User: The starting design is a nanobody (VHH) against a VOC domain-containing protein.

Starting design: QLQLVESGGGLVQAGGSMRLSCAASRNIGKYDMGWHRQAPGKQRELVAKIGKDIADYADSVKGRFTISRDNTKNTVYLQMNSLKVEDTAVYYCAAVLSRSLNLYWGQGTQVTVSS

Target: MTGTTGSTGSTNAGPANPGSGPVGALGTVAFDCPDPRALGEFYAAVLGGKLAIDDDEADWVDLHLDGGRRLSFQQAQDWAPPTWPGGDRPQQAHVDVEVPDLDAAEKRVLALGARKTEYQPGTTFRVFLDPVGHPFCLCAC

The predicted pose of the binder on its target:
Amino acid sequence: MTGTTGSTGSTNAGPANPGSGPVGALGTVAFDCPDPRALGEFYAAVLGGKLAIDDDEADWVDLHLDGGRRLSFQQAQDWAPPTWPGGDRPQQAHVDVEVPDLDAAEKRVLALGARKTEYQPGTTFRVFLDPVGHPFCLCAC
Amino acid sequence: QLQLVESGGGLVQAGGSMRLSCAASRNIGKYDMGWHRQAPGKQRELVAKIGKDIADYADSVKGRFTISRDNTKNTVYLQMNSLKVEDTAVYYCAAVLSRSLNLYWGQGTQVTVSS
């Protein structure tokens, strides 16, 4: 398909140029967790946005952020949190939260159920665990 | 991959001074840099860290240790004064990019403070 012929007409676009654009658009980034609703509520409180929760899809929760961006939370059987720094289950992705004031933001995420890691290697960012143990950063960029 | 190599460790008498160096394999201007130490049977602990302009220290070394960086030489230093036997440890250089959870580590250099 790609790279051989123009494949799509568009309602509002000029000529298609197959093989020159991106393969698709970002839909979401999903995190494993034991309870998608609970973790979704945590990130909604941290980032804002609107949760999309359906009784039939309690195994999956979307958080719709401004600008069409989305985070999602999917139920994982036999969940175990990642380890950081190092350890048997190294983290492989994390949320980075831009904040105007690290001290104020720290107090707020702790009140929401995050835990601050003892190991803090940075000077302009701080590392926390979300309620299920995913590391994430607050950054005063 | 960024590589870090420590040097300058050795044996020193209590009350003495020592300077550690950490040579990086590439430009370190974007990294937060730090020194950690691990005494036998103990967990590794942060000793000092430095960003662009701000340095921070463990309470146990404040006033005695100074971290500095020279980005033109891709090198970080730890000046250690008024050394105590309790400062005996392997000292490790570490680097992290802002917002990153992945640290780079050196191999360590032994510092031994004799009474």
């Amino acid at each position: 398909m790609t790279g051989t012929t123009g494949s799509t007409g568009s309602t509002n676009a000029g000529p298609a140029n197959p093989g020159s654009g991106p393969v698709g658009a970002l839909g979401t980034v999903a995190f494993d967790c034991p309870d998608p609703r609970a973790l979704g509520e945590f990130y909604a409180a941290v980032l804002g946005g609107k949760l999309a929760i359906d009784d039939d899809e309690a195994d999956w929760v979307d958080l719709h952020l401004d600008g069409g961006r989305r985070l999602s939370f999917q139920q994982a059987q036999d969940w175990a949190p990642p380890t950081w720094p190092g350890g048997d289950r190294p983290q492989q992705a994390h949320v980075d939260v831009e904040v105007p004031d690290l001290d104020a933001a720290e107090k707020r995420v702790l009140a929401l159920g995050a835990r601050k890691t003892e190991y803090q290697p940075g000077t302009t960012f701080r590392v926390f665990l979300d309620p299920v143990g995913h590391p994430f950063c607050l950054c005063a960029c | 991959q960024l590589q870090l190599v420590e040097s300058g460790g050795g044996l020193v008498q209590a009350g003495g001074s020592m300077r550690l160096s950490c040579a990086a394999s590439r430009n370190i201007g974007k990294y937060d840099m730090g020194w950690h130490r691990q005494a036998p049977g103990k967990q590794r602990e942060l000793v000092a860290k430095i960003g662009k302009d701000i340095a921070d220290y463990a309470d146990s070394v404040k006033g005695r240790f100074t971290i500095s960086r020279d980005n033109t030489k891709n090198t970080v230093y730890l000046q250690m004064n008024s050394l105590k036997v309790e400062d005996t440890a392997v000292y490790y250089c570490a680097a992290v990019l802002s917002r990153s959870l992945n640290l780079y580590w050196g191999q360590g250099t032994q510092v031994t403070v004799s009474s």

How does the nanobody sit on the target?

Reply: Every structure and binding effect described here is computed, not measured. Residues are numbered sequentially along each chain, not by an antibody scheme.

The binder grips the target's Tyr119–Thr124 loop. Asp32 in CDR1 hydrogen-bonds to target Thr123, framework His36 to target Tyr119, and Lys49 in CDR2 to the loop's backbone. In CDR3, Val96 and Leu103 lie against target Pro121, Arg99 forms salt bridges with target Asp96 and Glu98, and Leu101 nestles among target Trp84, Gln91, His94, Val127, Pro135 and Cys137. This design is the first template, meaning the best design so far, on which each trial is built and against which it is judged.

User: What does K49Q+L101Y+L103M do?

Reply: The combination is predicted to be damaging. In the template, Lys49 bonds to the backbone of target Gln120 and Gly122, Leu101 fills the pocket by target Trp84, and Leu103 rests on target Tyr119 and Pro121. The variant cannot be placed reliably. Tyrosine may be too large for the pocket, but the trial does not separate the edits.

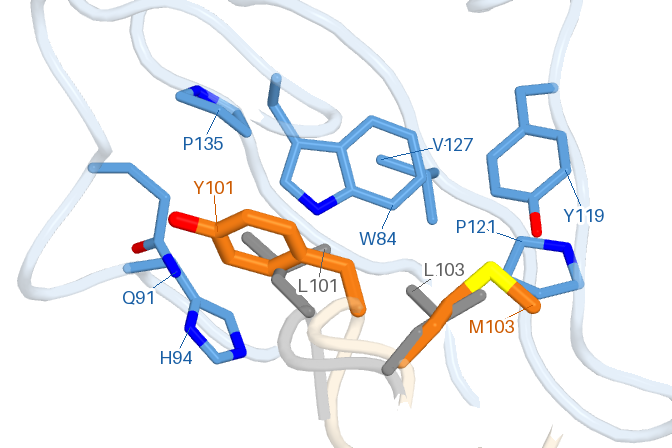
L101Y+L103M laid onto the earlier design's pose near target Trp84, His94 and Tyr119, with old side chains gray, new ones orange and target residues blue. Each close-up shows one of several predicted models, with close polar atoms joined by dashes; the text counts only contacts that most of the models share.

User: What about D32N+R99G?

Reply: This pair is also predicted to be damaging. It removes the charge from binder Asp32, which bonds to target Thr123, and the side chain from binder Arg99, which pairs with target Asp96 and Glu98. No dependable arrangement emerges to show which loss matters.

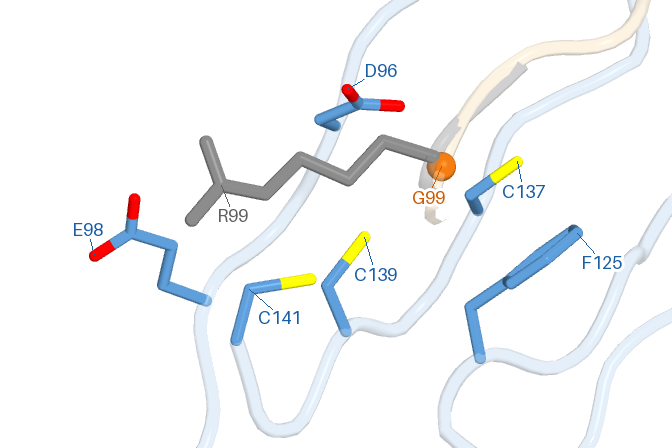
R99G beside target Asp96, Glu98, Cys139 and Cys141.

User: And D32N alone?

Reply: By itself, it is predicted to be damaging. Binder Asp32 hydrogen-bonds to both the backbone and side chain of target Thr123. Asparagine has a similar shape, yet the variant's placement is uncertain. A charged carboxylate may be the better acceptor in this setting.

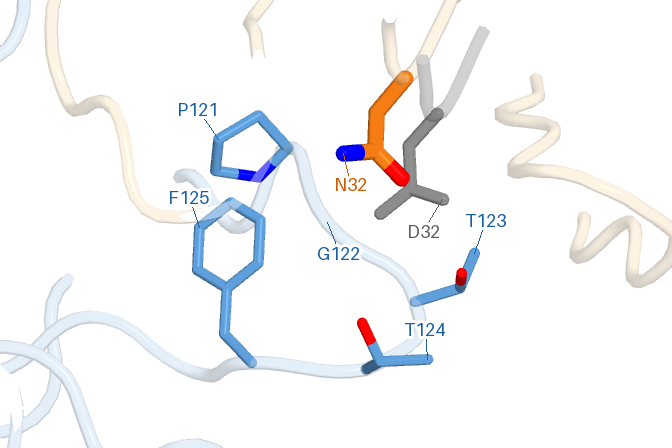
D32N with target Gly122, Thr123 and Thr124.

User: What happens with S98G+L101F+N102D?

Reply: Together, these CDR3 edits are predicted to be damaging. Beforehand, binder Ser98 bonds to target Thr124, Leu101 occupies its pocket, and Asn102 brushes target Gln91. Afterwards, the binder has no clear position. Added flexibility, a bulky ring or the new negative charge could each contribute.

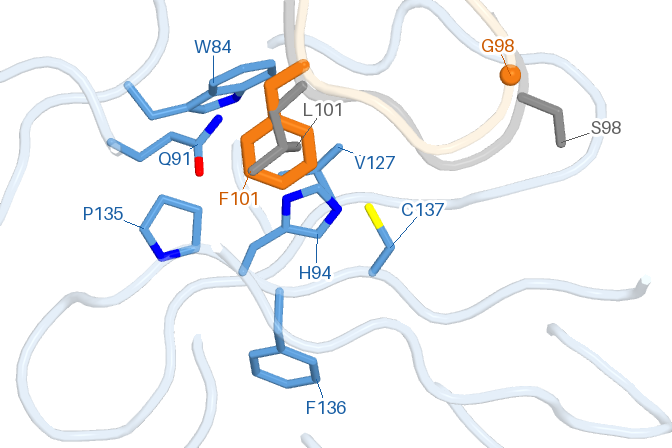
S98G+L101F with target Trp84, His94, Val127 and Pro135.

User: How does S98P fare?

Reply: S98P is predicted to be advantageous and enters the template. Binder Ser98 hydrogen-bonds to target Thr124, whereas proline only grazes target Thr124 and Phe125, so the contacts do not explain the gain. Proline restricts backbone motion and may hold CDR3 in a shape that suits the target.

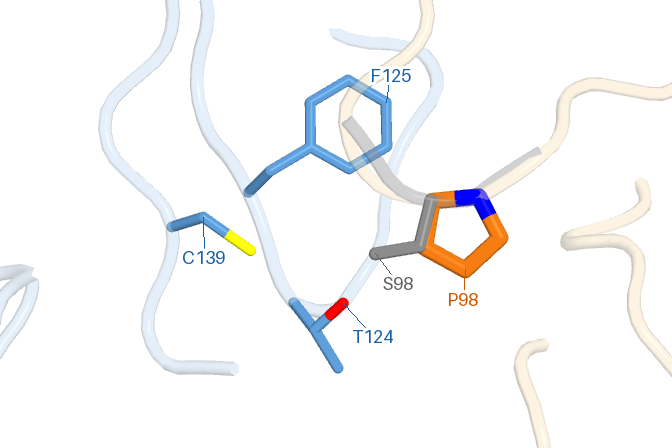
S98P near target Thr124, Phe125 and Cys139.

User: With Pro98 in place, what does K49H+L97V do?

Reply: It is predicted to be severely damaging. Binder Lys49 reaches the target loop's backbone, while Leu97 in CDR3 has only slight contact with target Phe125. The variant gives no trustworthy complex. Histidine is shorter than lysine and usually neutral, so it may miss those hydrogen bonds, though the valine could also be responsible.

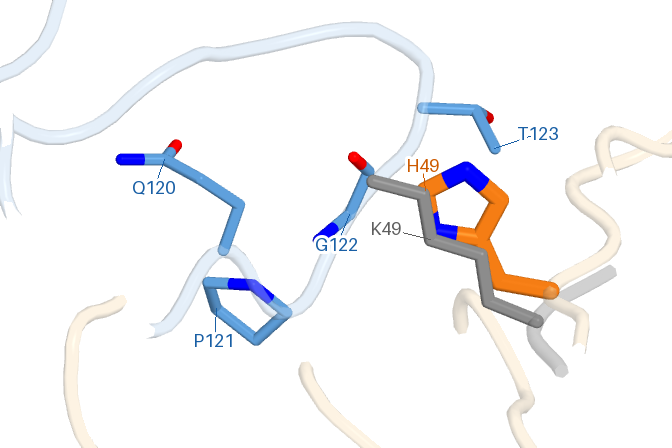
K49H beside target Gln120, Gly122 and Thr123.

User: What about D32N on this template?

Reply: Here the edit is predicted to be strongly damaging. Binder Asp32 still bonds to target Thr123 and lies against target Gly122, and asparagine again leaves the placement unresolved. Binder Pro98 does not appear to make the carboxylate dispensable.

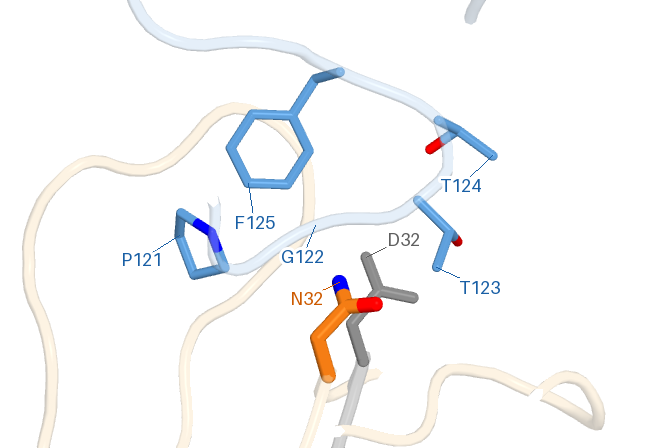
D32N alongside target residues Pro121 through Phe125.

User: And R99G on its own?

Reply: R99G is predicted to be tolerated, with essentially no change, and the template keeps Arg99. Glycine gives up the salt bridges to target Asp96 and Glu98 and the contact with target Cys139 and Cys141, but retains the backbone hydrogen bond to target His94. The arginine side chain seems to add little overall, perhaps because pairing charges barely repays the cost of stripping away their water.

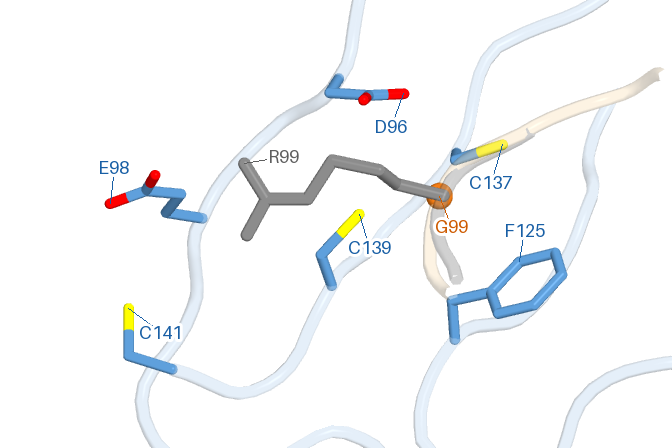
R99G with target Asp96, Glu98, Cys139 and Cys141.

User: What comes of I54T+S100G?

Reply: The pair is predicted to be very damaging, and no reliable complex emerges. In the template, Ile54 in CDR2 only skims target Thr123, as Ser100 in CDR3 does target Phe125. Such light contacts do not explain so large an effect. Either residue might support the shape of its own loop.

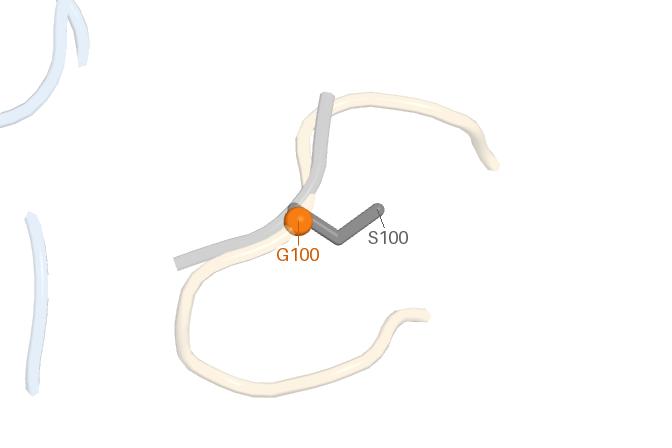
S100G laid onto the earlier design's pose, with no target residue close enough to draw.

User: How about L97Y+L103F?

Reply: These edits are predicted to be highly damaging. Binder Leu97 sits at the edge of target Phe125, and binder Leu103 against target Tyr119 and Pro121. With aromatic rings at both positions, the fit is undetermined. Crowding is plausible, but cannot be assigned to either edit.

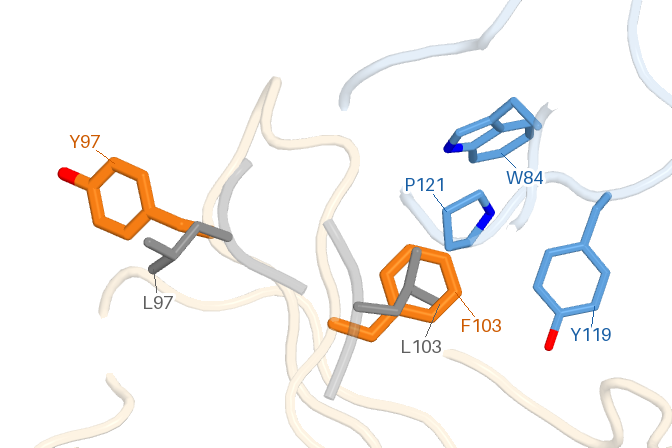
L97Y+L103F with target Trp84, Tyr119 and Pro121.

User: What does L101I do?

Reply: Even this modest edit is predicted to be severely damaging. Binder Leu101 fills a largely hydrophobic pocket while its backbone bonds to target Trp84, and the isoleucine variant cannot be positioned with confidence. Isoleucine has the same size but branches closer to the backbone, which suggests that the pocket selects for shape as well as hydrophobicity.

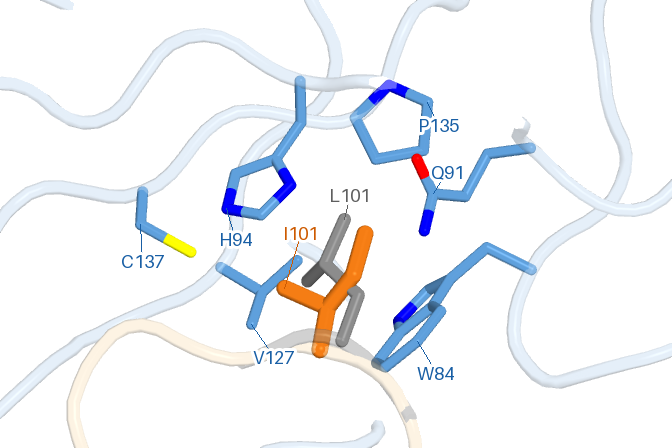
L101I among target Trp84, Gln91, His94, Val127, Pro135 and Cys137.

User: And L103W?

Reply: Tryptophan there is predicted to be strongly damaging. Binder Leu103 fits against target Tyr119 and Pro121, whereas the variant finds no convincing seat. The space is probably too tight for a broad, rigid ring.

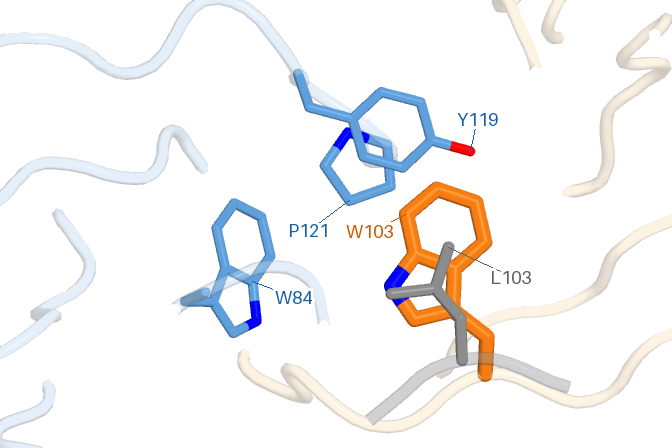
L103W near target Trp84, Tyr119 and Pro121.

User: What happens with D32N+A55T+R99G?

Reply: This set is predicted to be damaging. Binder Asn32 keeps the hydrogen bonds to target Thr123 but no longer presses against it, while binder Ile54 now does. Binder Gly99 retains only its backbone bond to target His94, and position 55 in CDR2 makes no lasting contact either way. Since R99G alone is tolerated and D32N alone is damaging, Asn32 is the likeliest cause, although A55T is not tested separately.

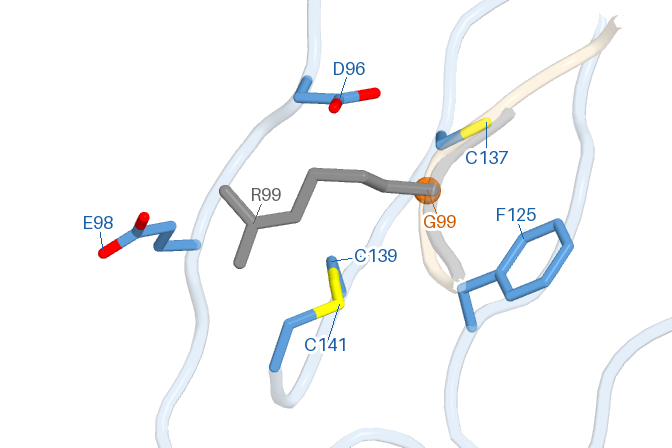
R99G near target Asp96, Glu98 and Cys139.

User: How does V96I+R99G+L103Q fare?

Reply: The combination is predicted to be advantageous, and all three edits join the template. Binder Ile96 touches target Pro121 and Phe125 as valine does, with slightly more hydrophobic bulk. Gln103 preserves leucine's contacts with target Tyr119 and Pro121 and adds a hydrogen bond to that tyrosine. Gly99 sheds the salt bridges but keeps its bond to target His94, and binder Pro98 settles against target Phe125. A closer fit may explain the gain, but no single edit can take the credit.

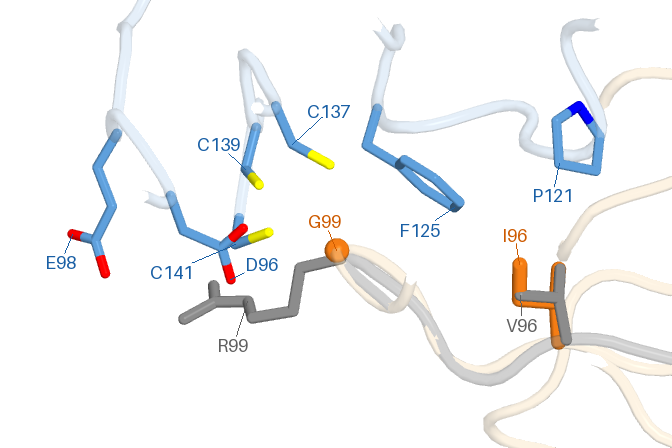
V96I+R99G with target Asp96, Glu98, Pro121 and Phe125.

User: What about P98F+G99R?

Reply: That pair is predicted to be damaging. Binder Phe98 extends proline's contact with target Phe125 to Thr124, Cys139 and Cys141. Binder Arg99 keeps the backbone bond and regains a salt bridge to target Asp96. The added contacts do not account for the outcome; losing proline's rigidity may outweigh them.

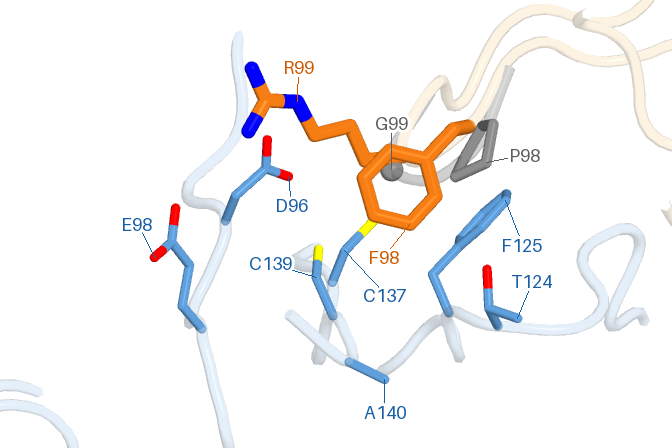
P98F+G99R beside target Asp96, Thr124, Phe125 and Cys139.

User: And G99W?

Reply: G99W is predicted to be highly damaging. Binder Gly99 bonds to target His94 through its backbone, and with tryptophan the complex becomes uncertain. This position accommodates glycine or flexible arginine, so a bulky ring may be unable to move out of the way.

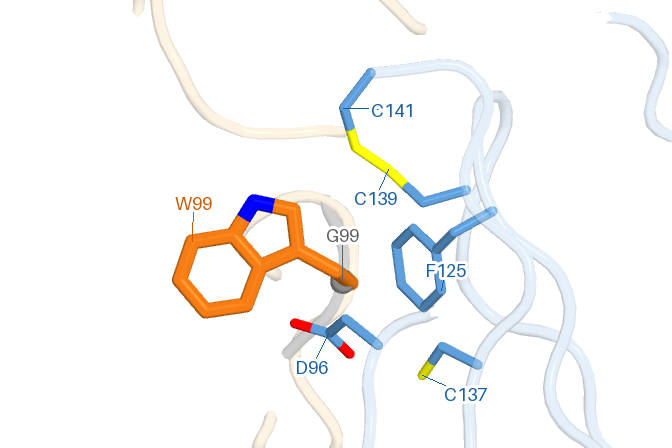
G99W near target Asp96, Phe125, Cys137 and Cys139.

User: What does Q103Y do?

Reply: The edit is predicted to be very damaging. Binder Gln103 both bonds to target Tyr119 and lies along it, while the tyrosine variant has no dependable placement. This agrees with the phenylalanine and tryptophan trials in suggesting that aromatic side chains fit poorly here.

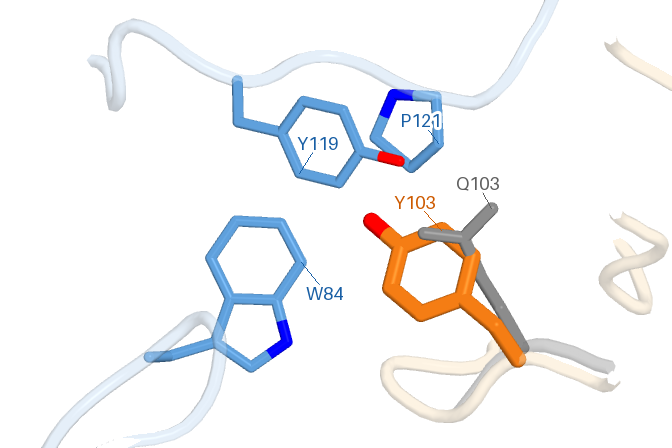
Q103Y with target Trp84, Tyr119 and Pro121.

User: How about D32N+K52G?

Reply: This pair is predicted to be strongly advantageous and is carried into the template. Binder Asn32 keeps aspartate's hydrogen bonds to target Thr123, adds bonds to the backbone and side chain of target Thr124, and reaches target Phe125. In CDR2, Lys52 has no stable contact and Gly52 only grazes target Thr124, but neighboring Gly51 and Ile54 now bond to target Thr123 through their backbones.

Glycine may let CDR2 draw closer, creating a setting that suits asparagine. That remains an inference, because K52G is not tested alone and CDR3 has also changed since the earlier D32N trials.

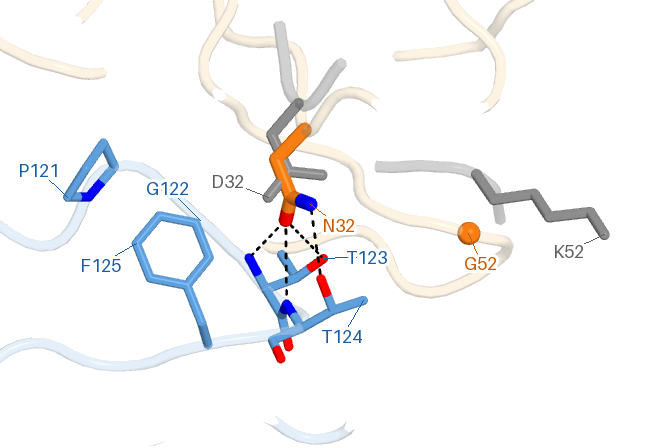
D32N+K52G beside target Gly122, Thr123, Thr124 and Phe125.

User: Which design is best overall?

Reply: It is the template carrying D32N+K52G+V96I+S98P+R99G+L103Q. Relative to the start, these edits are predicted to be strongly advantageous, and the interface is modelled with confidence.

Final design: QLQLVESGGGLVQAGGSMRLSCAASRNIGKYNMGWHRQAPGKQRELVAKIGGDIADYADSVKGRFTISRDNTKNTVYLQMNSLKVEDTAVYYCAAILPGSLNQYWGQGTQVTVSS

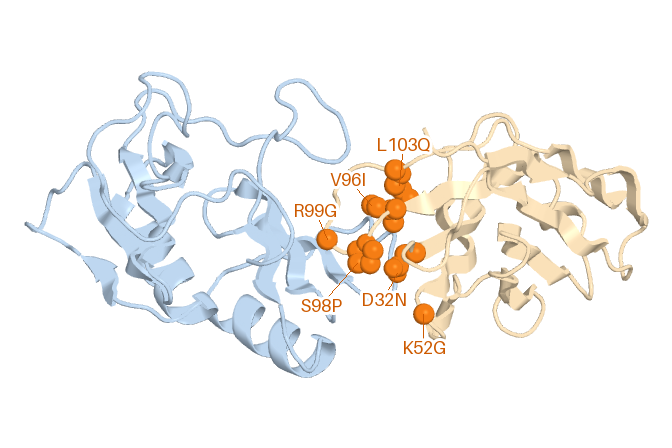
The whole final complex, with the target pale blue, the binder pale orange and side chains that differ from the start as orange spheres.

User: What does this target want from a binder?

Reply: The predictions favor hydrogen bonds along the target's Tyr119–Thr124 loop, supplied by binder His36, Lys49, Asn32, Gln103 and the CDR2 backbone. Asparagine at 32 is favored only alongside Gly52 and the final CDR3; in the other settings tried, aspartate does better.

In CDR3, they favor leucine at 101 for the pocket beside target Trp84, a branched hydrophobic residue at 96, proline at 98 against target Phe125, and a slender side chain able to hydrogen-bond at 103. Position 99 appears to contribute mainly its backbone bond to target His94, so glycine suffices.

They disfavor aromatic rings or isoleucine at 101, aromatic rings at 103, and tryptophan at 99. Replacing binder Lys49, Ile54, Leu97 or Ser100 also looks risky, though that evidence, like the evidence on rings at 101, comes only from combined edits. Overall, the predictions favor a close fit and well-placed hydrogen bonds over extra bulk or salt bridges.